# Interface chemistry of a minibinder designed against a Bacteroides GxxExxY protein

A surface that mixes charged, aromatic and aliphatic side chains poses a chemical problem: a binder must cover nonpolar atoms while compensating any polar groups that it strips of water. The target here, a GxxExxY protein from Bacteroides, presented such a surface of strands and loops to an 86-residue minibinder. All structures and outcomes were computed rather than measured, each edit being judged from its predicted interface.

Target sequence: MDNFLAMERKGRDLFKSLLEDGNITKYKESTGRYNPVDFYLMHNEDKIVAEIKCRDIRYVNYPTHLMETEKLKSLLAVKDTHDCKAAWYVNFFGEDICFIYNADKVKNLRSETAYCNYTTANYNYYKTTKGVIMIPTNLAGIFIRKNGRWRNGSLKDITTFATSK

Starting binder: MMRLRVEVAGRVFEIESSKDDGGVEENEEEVFEEVLKLVRRNPELAEEQISPLRIKDLDTGKEYKYRLYYLPAEKQLMVIKRNEEQ

Backbone model:
């Protein structure tokens, strides 16, 4: 199985469960090829777009989450084009922790340059330079799934939850 | 060949970079590649998400401040350079 496609599917399914637990039932999942975002949704007649990232690791209490500036600009462009109230950058850690960042609230964070290498399946290295922002985690809306249901949480709740598992 | 002192995660290393014209400023990608190789050989250096990374050119004495950033889910190491005036 293609791990990237499986992780993308998992993230989209998790987000649907989060939306439904929050009584958001009017949403449309994009095909990805023709849409630069993963979801379009309606909340109390407000249009919202969302980009989903799913990370197959248990949450570690890092001070920041990274977002590429090209993704941020694309997300904000879709928000403006569709006259949305908000654009969400949604990060899942495992199956029970979610951080949601509002693109408008993080758009003015200082941009930095990241230099990195990638390893491919054939062990080829690709050098790349990309613009990034390091988003302090206290800017997120936080959700935790307990007993099969997503609820609002906090960084304090995550620390308690992580040590009990 | 540049002789560099690399300080990261409280540890100090000396490394060499094959490019030596123009110093670190003109050869950042090659220098960063050598630093990333060093960290891959010493994975304890990437236990924190963000670590100070200081590089000193041992021939000129110039010092350069960067950060090491680690994404454990992606198994990706990065060198971060702040953009001036942004």
């Amino acid at each position: 199985m293609d791990n990237f496609l499986a992780m993308e599917r998992k993230g989209r399914d998790l987000f649907k469960s989060l939306l439904e637990d929050g009584n958001i039932t009017k949403y449309k999942e994009s095909t990805g090829r023709y849409n630069p975002v993963d979801f379009y949704l309606m909340h109390n007649e407000d249009k919202i777009v969302a980009e989903i990232k799913c990370r197959d690791i248990r949450y570690v209490n890092y001070p920041t989450h990274l977002m590429e500036t090209e993704k941020l600009k694309s997300l904000l462009a879709v928000k403006d084009t569709h006259d949305c109230k908000a654009a969400w950058y949604v990060n899942f850690f495992g199956e029970d922790i979610c951080f949601i960042y509002n693109a408008d609230k993080v758009k003015n964070l200082r941009s930095e340059t990241a230099y990195c290498n990638y390893t491919t399946a054939n062990y080829n290295y690709y050098k790349t330079t990309k613009g990034v922002i390091m988003i302090p985690t206290n800017l997120a809306g936080i959700f935790i799934r307990k007993n099969g249901r997503w609820r609002n949480g906090s960084l304090k709740d995550i620390t308690t939850f992580a040590t009990s598992k | 060949m540049m002789r560099l002192r690399v300080e990261v995660a409280g540890r100090v290393f000396e490394i060499e970079s094959s490019k030596d014209d123009g110093g670190v400023e003109e050869n950042e990608e090659e220098v960063f590649e050598e630093v990333l190789k060093l960290v891959r050989r010493n994975p304890e250096l990437a236990e924190e998400q963000i670590s100070p990374l200081r590089i000193k050119d041992l021939d000129t004495g110039k010092e350069y401040k960067y950060r090491l950033y680690y994404l454990p889910a992606e198994k990706q190491l990065m060198v971060i350079k702040r953009n001036e005036e942004q």

In the starting model, binder V79 and K81 formed backbone hydrogen bonds with target Y115 and T113, respectively. The binder's first helix rested against target Y115, and the loop between its fourth and fifth strands lay beside target R55. Each mutant was made from, and compared with, the best design so far.

## A73M

Binder A73, in that loop, touched target R55 and I57 and was changed to methionine. As I read the prediction, the edit was a loss for binding. The mutant could not be placed reliably on the target, which left no contacts to explain the result, and the starting design was retained.

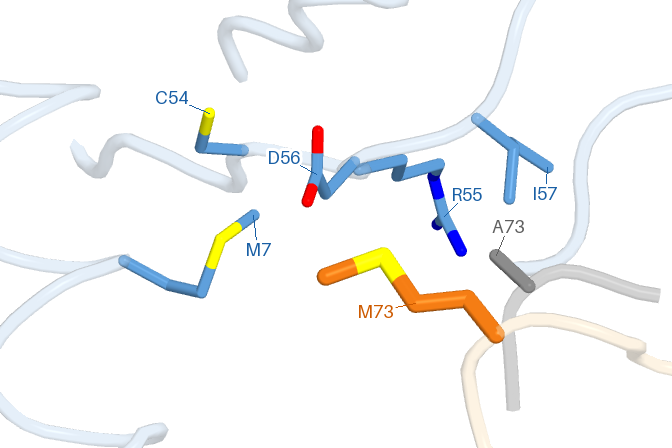
A73M, with the old side chain in gray, the new one in orange, and target M7, C54, R55, D56 and I57 in blue. Dashes in these pictures mark polar contacts in a single prediction; only those that persist from model to model count as bonds in the text.

## E28P

Proline replaced binder E28, a first-helix residue with no persistent target contact. The predicted binding outlook was likely negative, and the edit was dropped. No trustworthy bound arrangement emerged. Proline lacks a backbone amide hydrogen and may have distorted the helix that met target Y115.

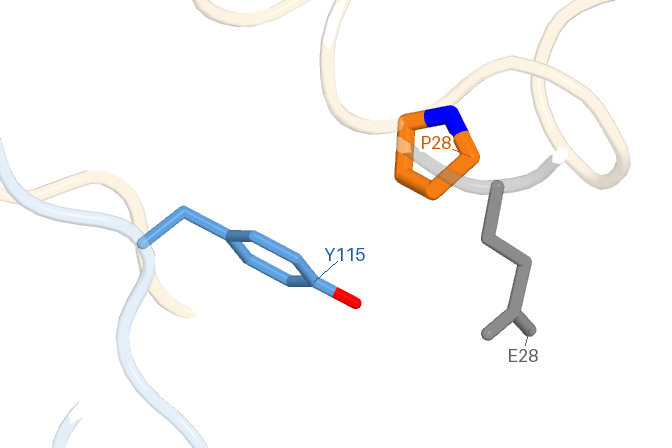
E28P, shown with target Y115.

## L71D

Binder L71, on the fourth strand, lay against target L66 and was changed to aspartate. The mutant's modelled grip on the target was far tighter than before, and it became the best design so far.

The aspartate still touched target L66. Elsewhere, binder E33 gained a hydrogen bond to target Y115, and binder A73 lost contact with target I57. A negative charge may have suited the neighborhood of target K53 and R55, but the aspartate formed no salt bridge, and the contacts did not explain so large a gain.

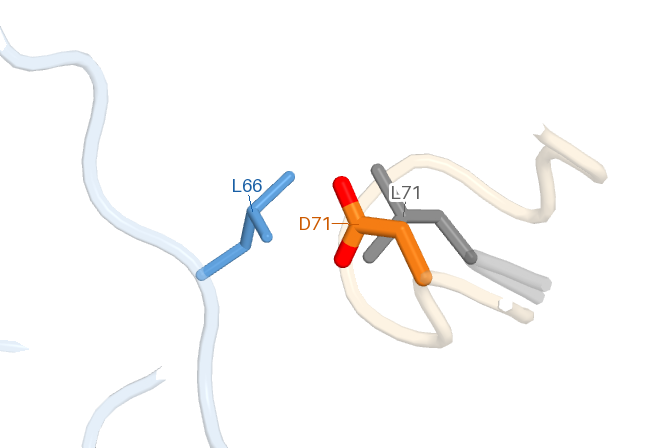
L71D, shown with target L66.

## Q49H

Histidine replaced binder Q49, a loop residue that rested on target Y62 and P63 and hydrogen-bonded to the backbone and side chain of target T64. Predicted affinity probably sank below that of the best design so far, so glutamine stayed.

Histidine kept only the contact with target Y62, and binder Y69 also lost its hydrogen bond to target T64. Salt bridges shifted too, pairing binder D71 with target R55 and binder E74 with target K53. The rigid ring apparently could not reproduce the hydrogen-bonding geometry of the flexible amide.

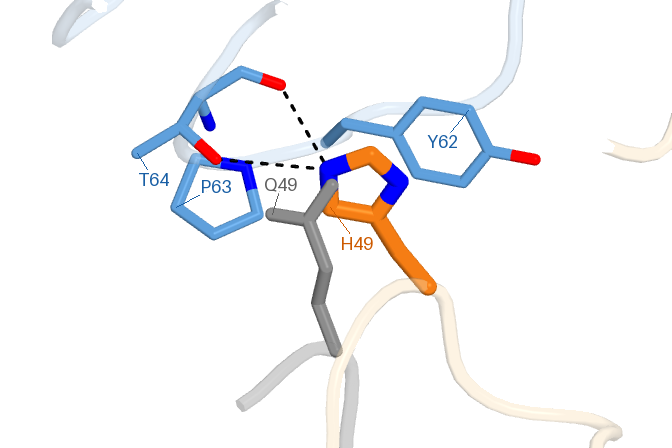
Q49H, shown with target Y62, P63 and T64.

## F32R

Binder F32, which packed against target Y115 from the first helix, was changed to arginine. Computed binding trailed that of the best design so far by a wide margin, and the edit was discarded. The complex was too uncertain to interpret, although the loss of aromatic packing was a plausible cause.

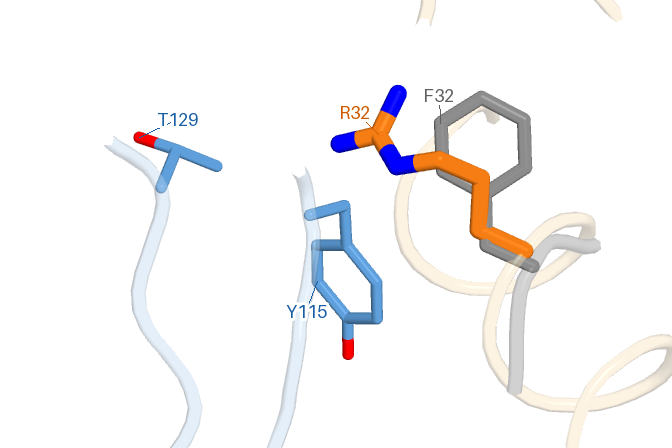
F32R, with the mutant laid onto the earlier design's pose and target Y115 and T129 drawn.

## F32K

The same binder phenylalanine, beside target Y115, was next replaced by lysine. Relative to the best design so far, the edit seemed to strongly disfavor complex formation in the model, and it was not kept.

Lysine still reached target Y115, while binder K81 stopped packing against target T113. Together with the arginine mutant, this suggested that a flexible cation was a poor substitute for a flat, nonpolar ring.

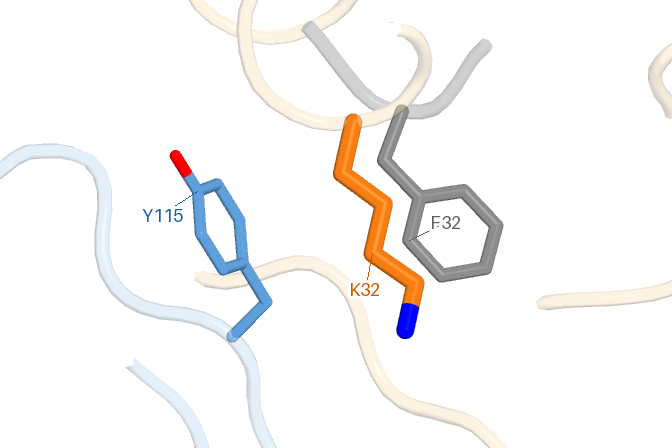
F32K, shown with target Y115.

## M78Y

Tyrosine replaced binder M78, which touched target L66 and C116 from the fifth strand. I took the prediction to be a loss for binding, and methionine was retained.

Tyrosine kept those partners and added target A114, but binder D71 lost contact with target L66, as did binder R82 with target R110. The bulkier, stiffer side chain may have gained local contact at the expense of the wider fit.

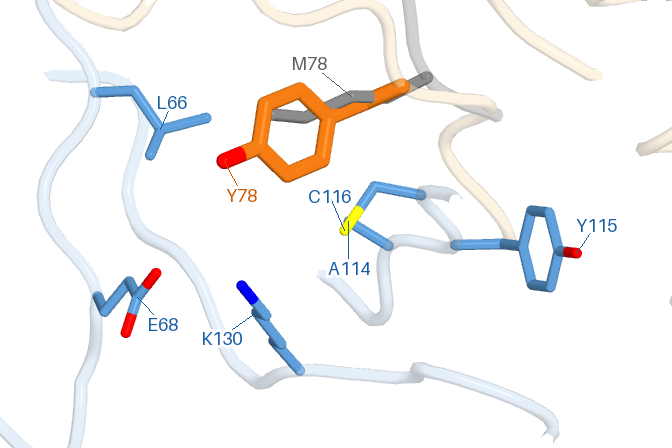
M78Y, shown with target L66, E68, A114, Y115, C116 and K130.

## A73M in the L71D background

Methionine was again introduced at binder A73, which now touched only target R55. The predicted binding outlook was likely positive, and L71D+A73M became the best design so far.

Methionine lay against target K53, C54, R55, N91 and F93, and binder E74 gained a salt bridge to target K53. The long, uncharged side chain probably filled space that alanine could not reach. Since the same edit had fared worse alongside binder L71, its benefit appeared to depend on D71, perhaps through the positioning of the loop.

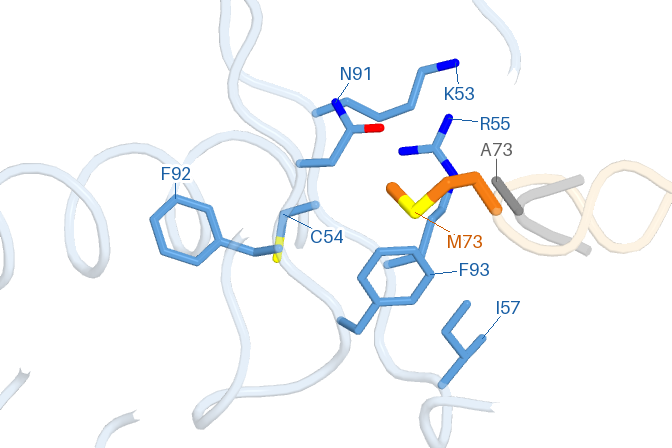
A73M, shown with target K53, C54, R55, I57, N91, F92 and F93.

## K65R

Binder K65, on the fourth strand, had no lasting target contact and was changed to arginine. The modelled grip was no tighter or looser than before, and lysine was kept. Arginine found no steady partner either, as might be expected of a charge-preserving edit away from the interface.

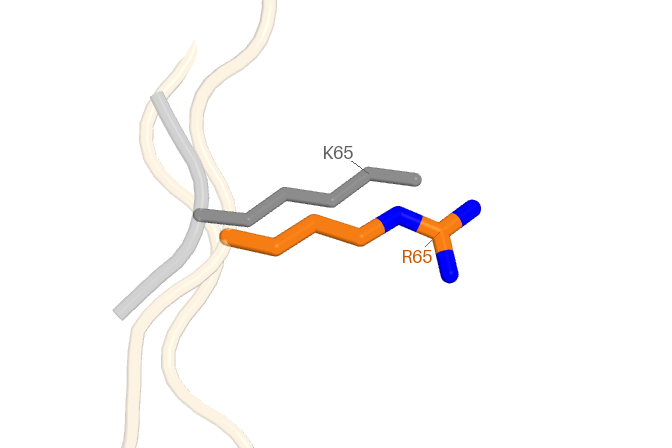
K65R, with no target residue near enough to be drawn.

## K75M

Methionine replaced binder K75, a fifth-strand residue that leaned on target I57. Predicted affinity probably stayed level with the best design so far, and the edit was not adopted. The contact persisted, although binder E33 disengaged from target N117. The positive charge thus seemed dispensable.

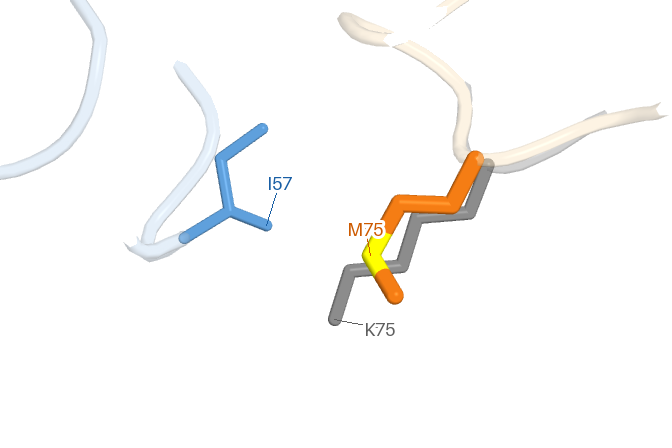
K75M, shown with target I57.

## Q76S

Binder Q76, also on the fifth strand, touched target C116 and hydrogen-bonded to the backbone of target N117. With serine in its place, computed binding resembled that of the best design so far, which was retained.

Serine only grazed target T120. The glutamine's contacts evidently contributed little, perhaps because water could satisfy the same polar groups.

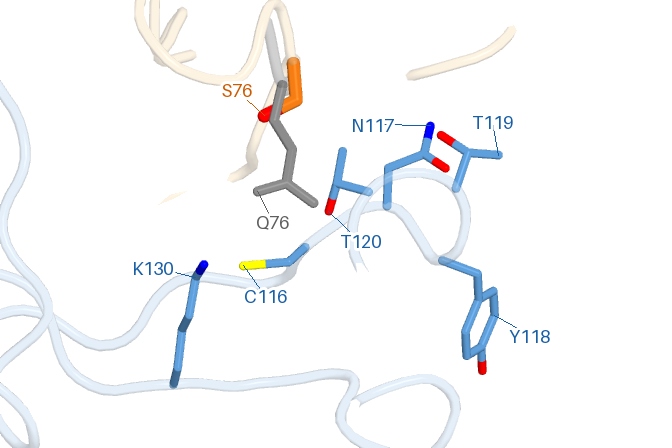
Q76S, shown with target C116, N117, Y118, T119, T120 and K130.

## K75D

Aspartate reversed the charge of binder K75, next to target I57. In the model, this seemed to leave complex formation unaffected, and lysine again stayed.

Aspartate made no steady target contact, while binder M78 picked up target A114. The similar results for positive, neutral and negative side chains suggested that position 75 was peripheral.

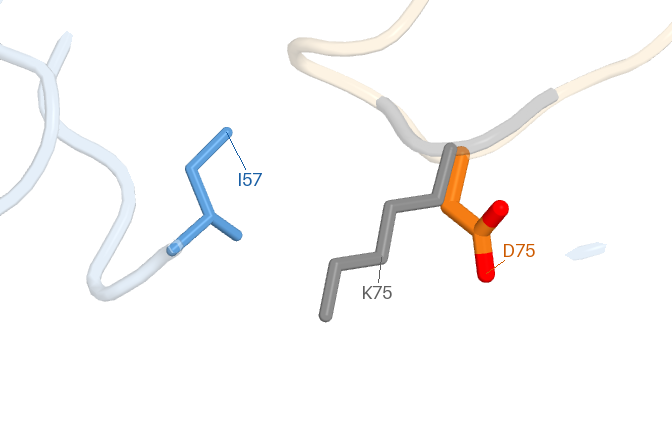
K75D, shown with target I57.

## M73E

Binder M73, lying among target K53, C54, R55, N91 and F93, was changed to glutamate. On my reading, this was a large predicted loss for binding, and methionine remained.

Glutamate formed a salt bridge with target R55 but gave up the methionine's packing, and binder Q49 no longer packed against target P63 and T64. The ion pair probably could not repay the lost surface burial, even beside a basic patch.

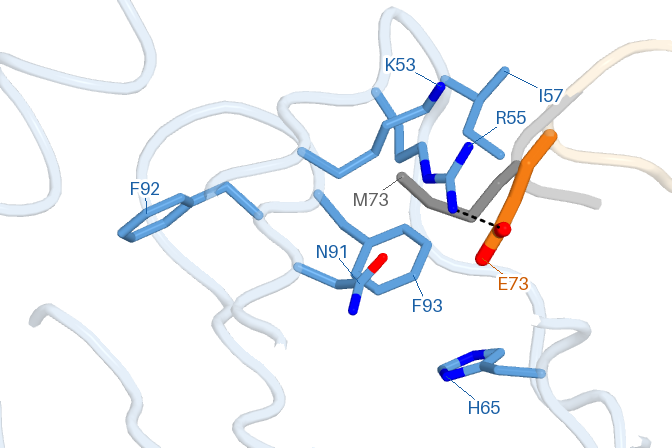
M73E, shown with target K53, R55, I57, H65, N91, F92 and F93.

## Q49K

Lysine replaced binder Q49, which lay along target Y62, P63 and T64 and hydrogen-bonded to the last of these. The predicted binding outlook was strongly negative, and the edit was rejected.

Lysine touched target V60 and Y62, and neither it nor binder Y69 hydrogen-bonded to target T64. Unlike an amide, an ammonium group cannot accept a hydrogen bond, which may have helped to unravel this network.

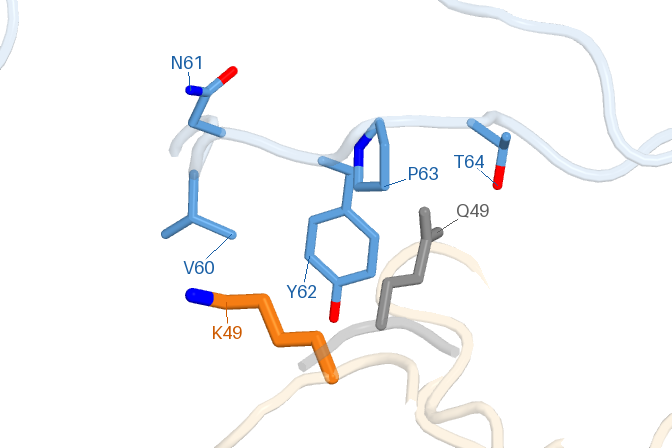
Q49K, shown with target V60, N61, Y62, P63 and T64.

## Q49V+K81R

Valine replaced binder Q49, the partner of target Y62, P63 and T64, while arginine replaced binder K81, a loop residue paired with target T113. The modelled grip was far looser than before, and neither edit was carried forward.

Arginine preserved the backbone pairing and added a hydrogen bond to target T113. Valine reached only target Y62, and binder Y69 again lost its bond to target T64. The resemblance to the other position 49 mutants made valine the likelier cause, although the edits were not tested separately.

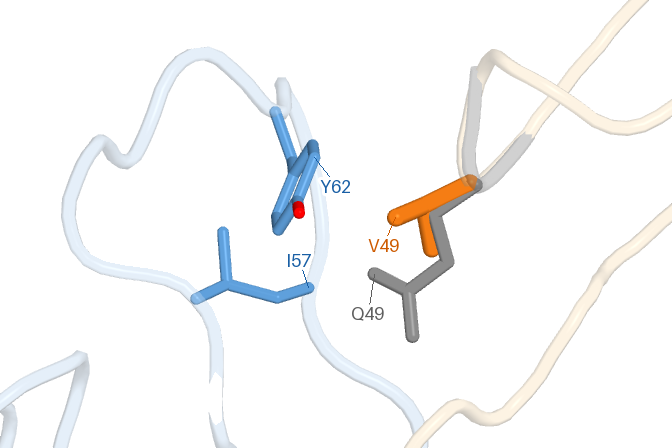
Q49V, with the old binder laid onto the new pose and target I57 and Y62 drawn.

## L77F+V79I

On the binder's fifth strand, phenylalanine replaced L77, which had no stable target contact, and isoleucine replaced V79, whose backbone paired with target Y115. Predicted affinity probably rose above that of the best design so far, and both edits were kept.

Neither position changed its target contacts. Elsewhere, the backbone of binder A46 gained a hydrogen bond to target Y62, binder I80 met target M134, and binder E33 let go of target N117. The larger side chains may have adjusted the binder's internal packing, but neither could be credited individually.

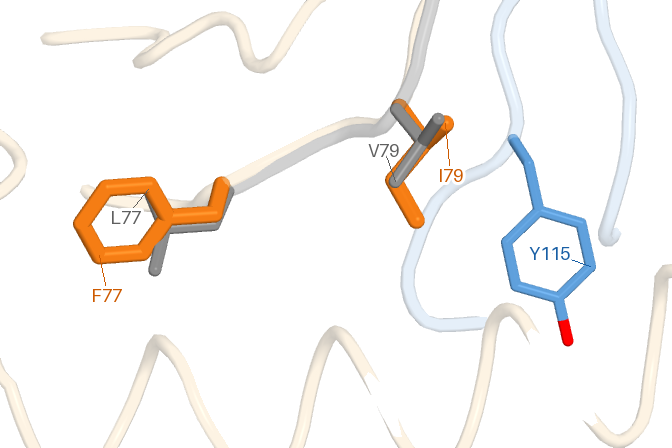
L77F+V79I, shown with target Y115.

## L71D+A73M+L77F+V79I and the target's preferences

The best design overall carried L71D+A73M+L77F+V79I. Its interface was modelled with confidence, and it was predicted to bind far better than the starting binder.

Final binder: MMRLRVEVAGRVFEIESSKDDGGVEENEEEVFEEVLKLVRRNPELAEEQISPLRIKDLDTGKEYKYRLYYDPMEKQFMIIKRNEEQ

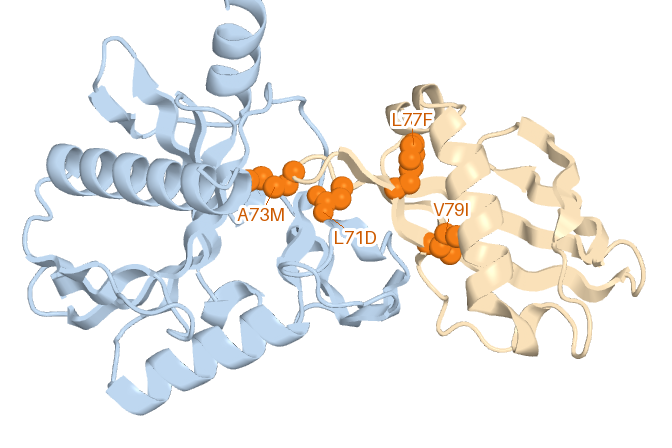
The final complex, with the target in pale blue, the binder in pale orange, and side chains that differ from the start as orange spheres.

The predictions favored an aromatic ring at binder position 32 against target Y115, and glutamine at 49, hydrogen-bonding to target T64 alongside binder Y69. They favored aspartate at binder position 71 and, with it in place, methionine at 73 to cover the patch around target R55 and F93. On the binder's fifth strand, which kept its backbone pairing with the target, they preferred flexible methionine at 78 and the larger hydrophobic pair F77 and I79.

Binder positions 65, 75 and 76 tolerated the edits tried. The predictions argued against proline at 28, cations at 32, loss of the amide at 49, glutamate at 73 and tyrosine at 78. On this target, they favored preserving close packing and the hydrogen bonds around its T64 over adding a salt bridge or a bulkier contact at their expense.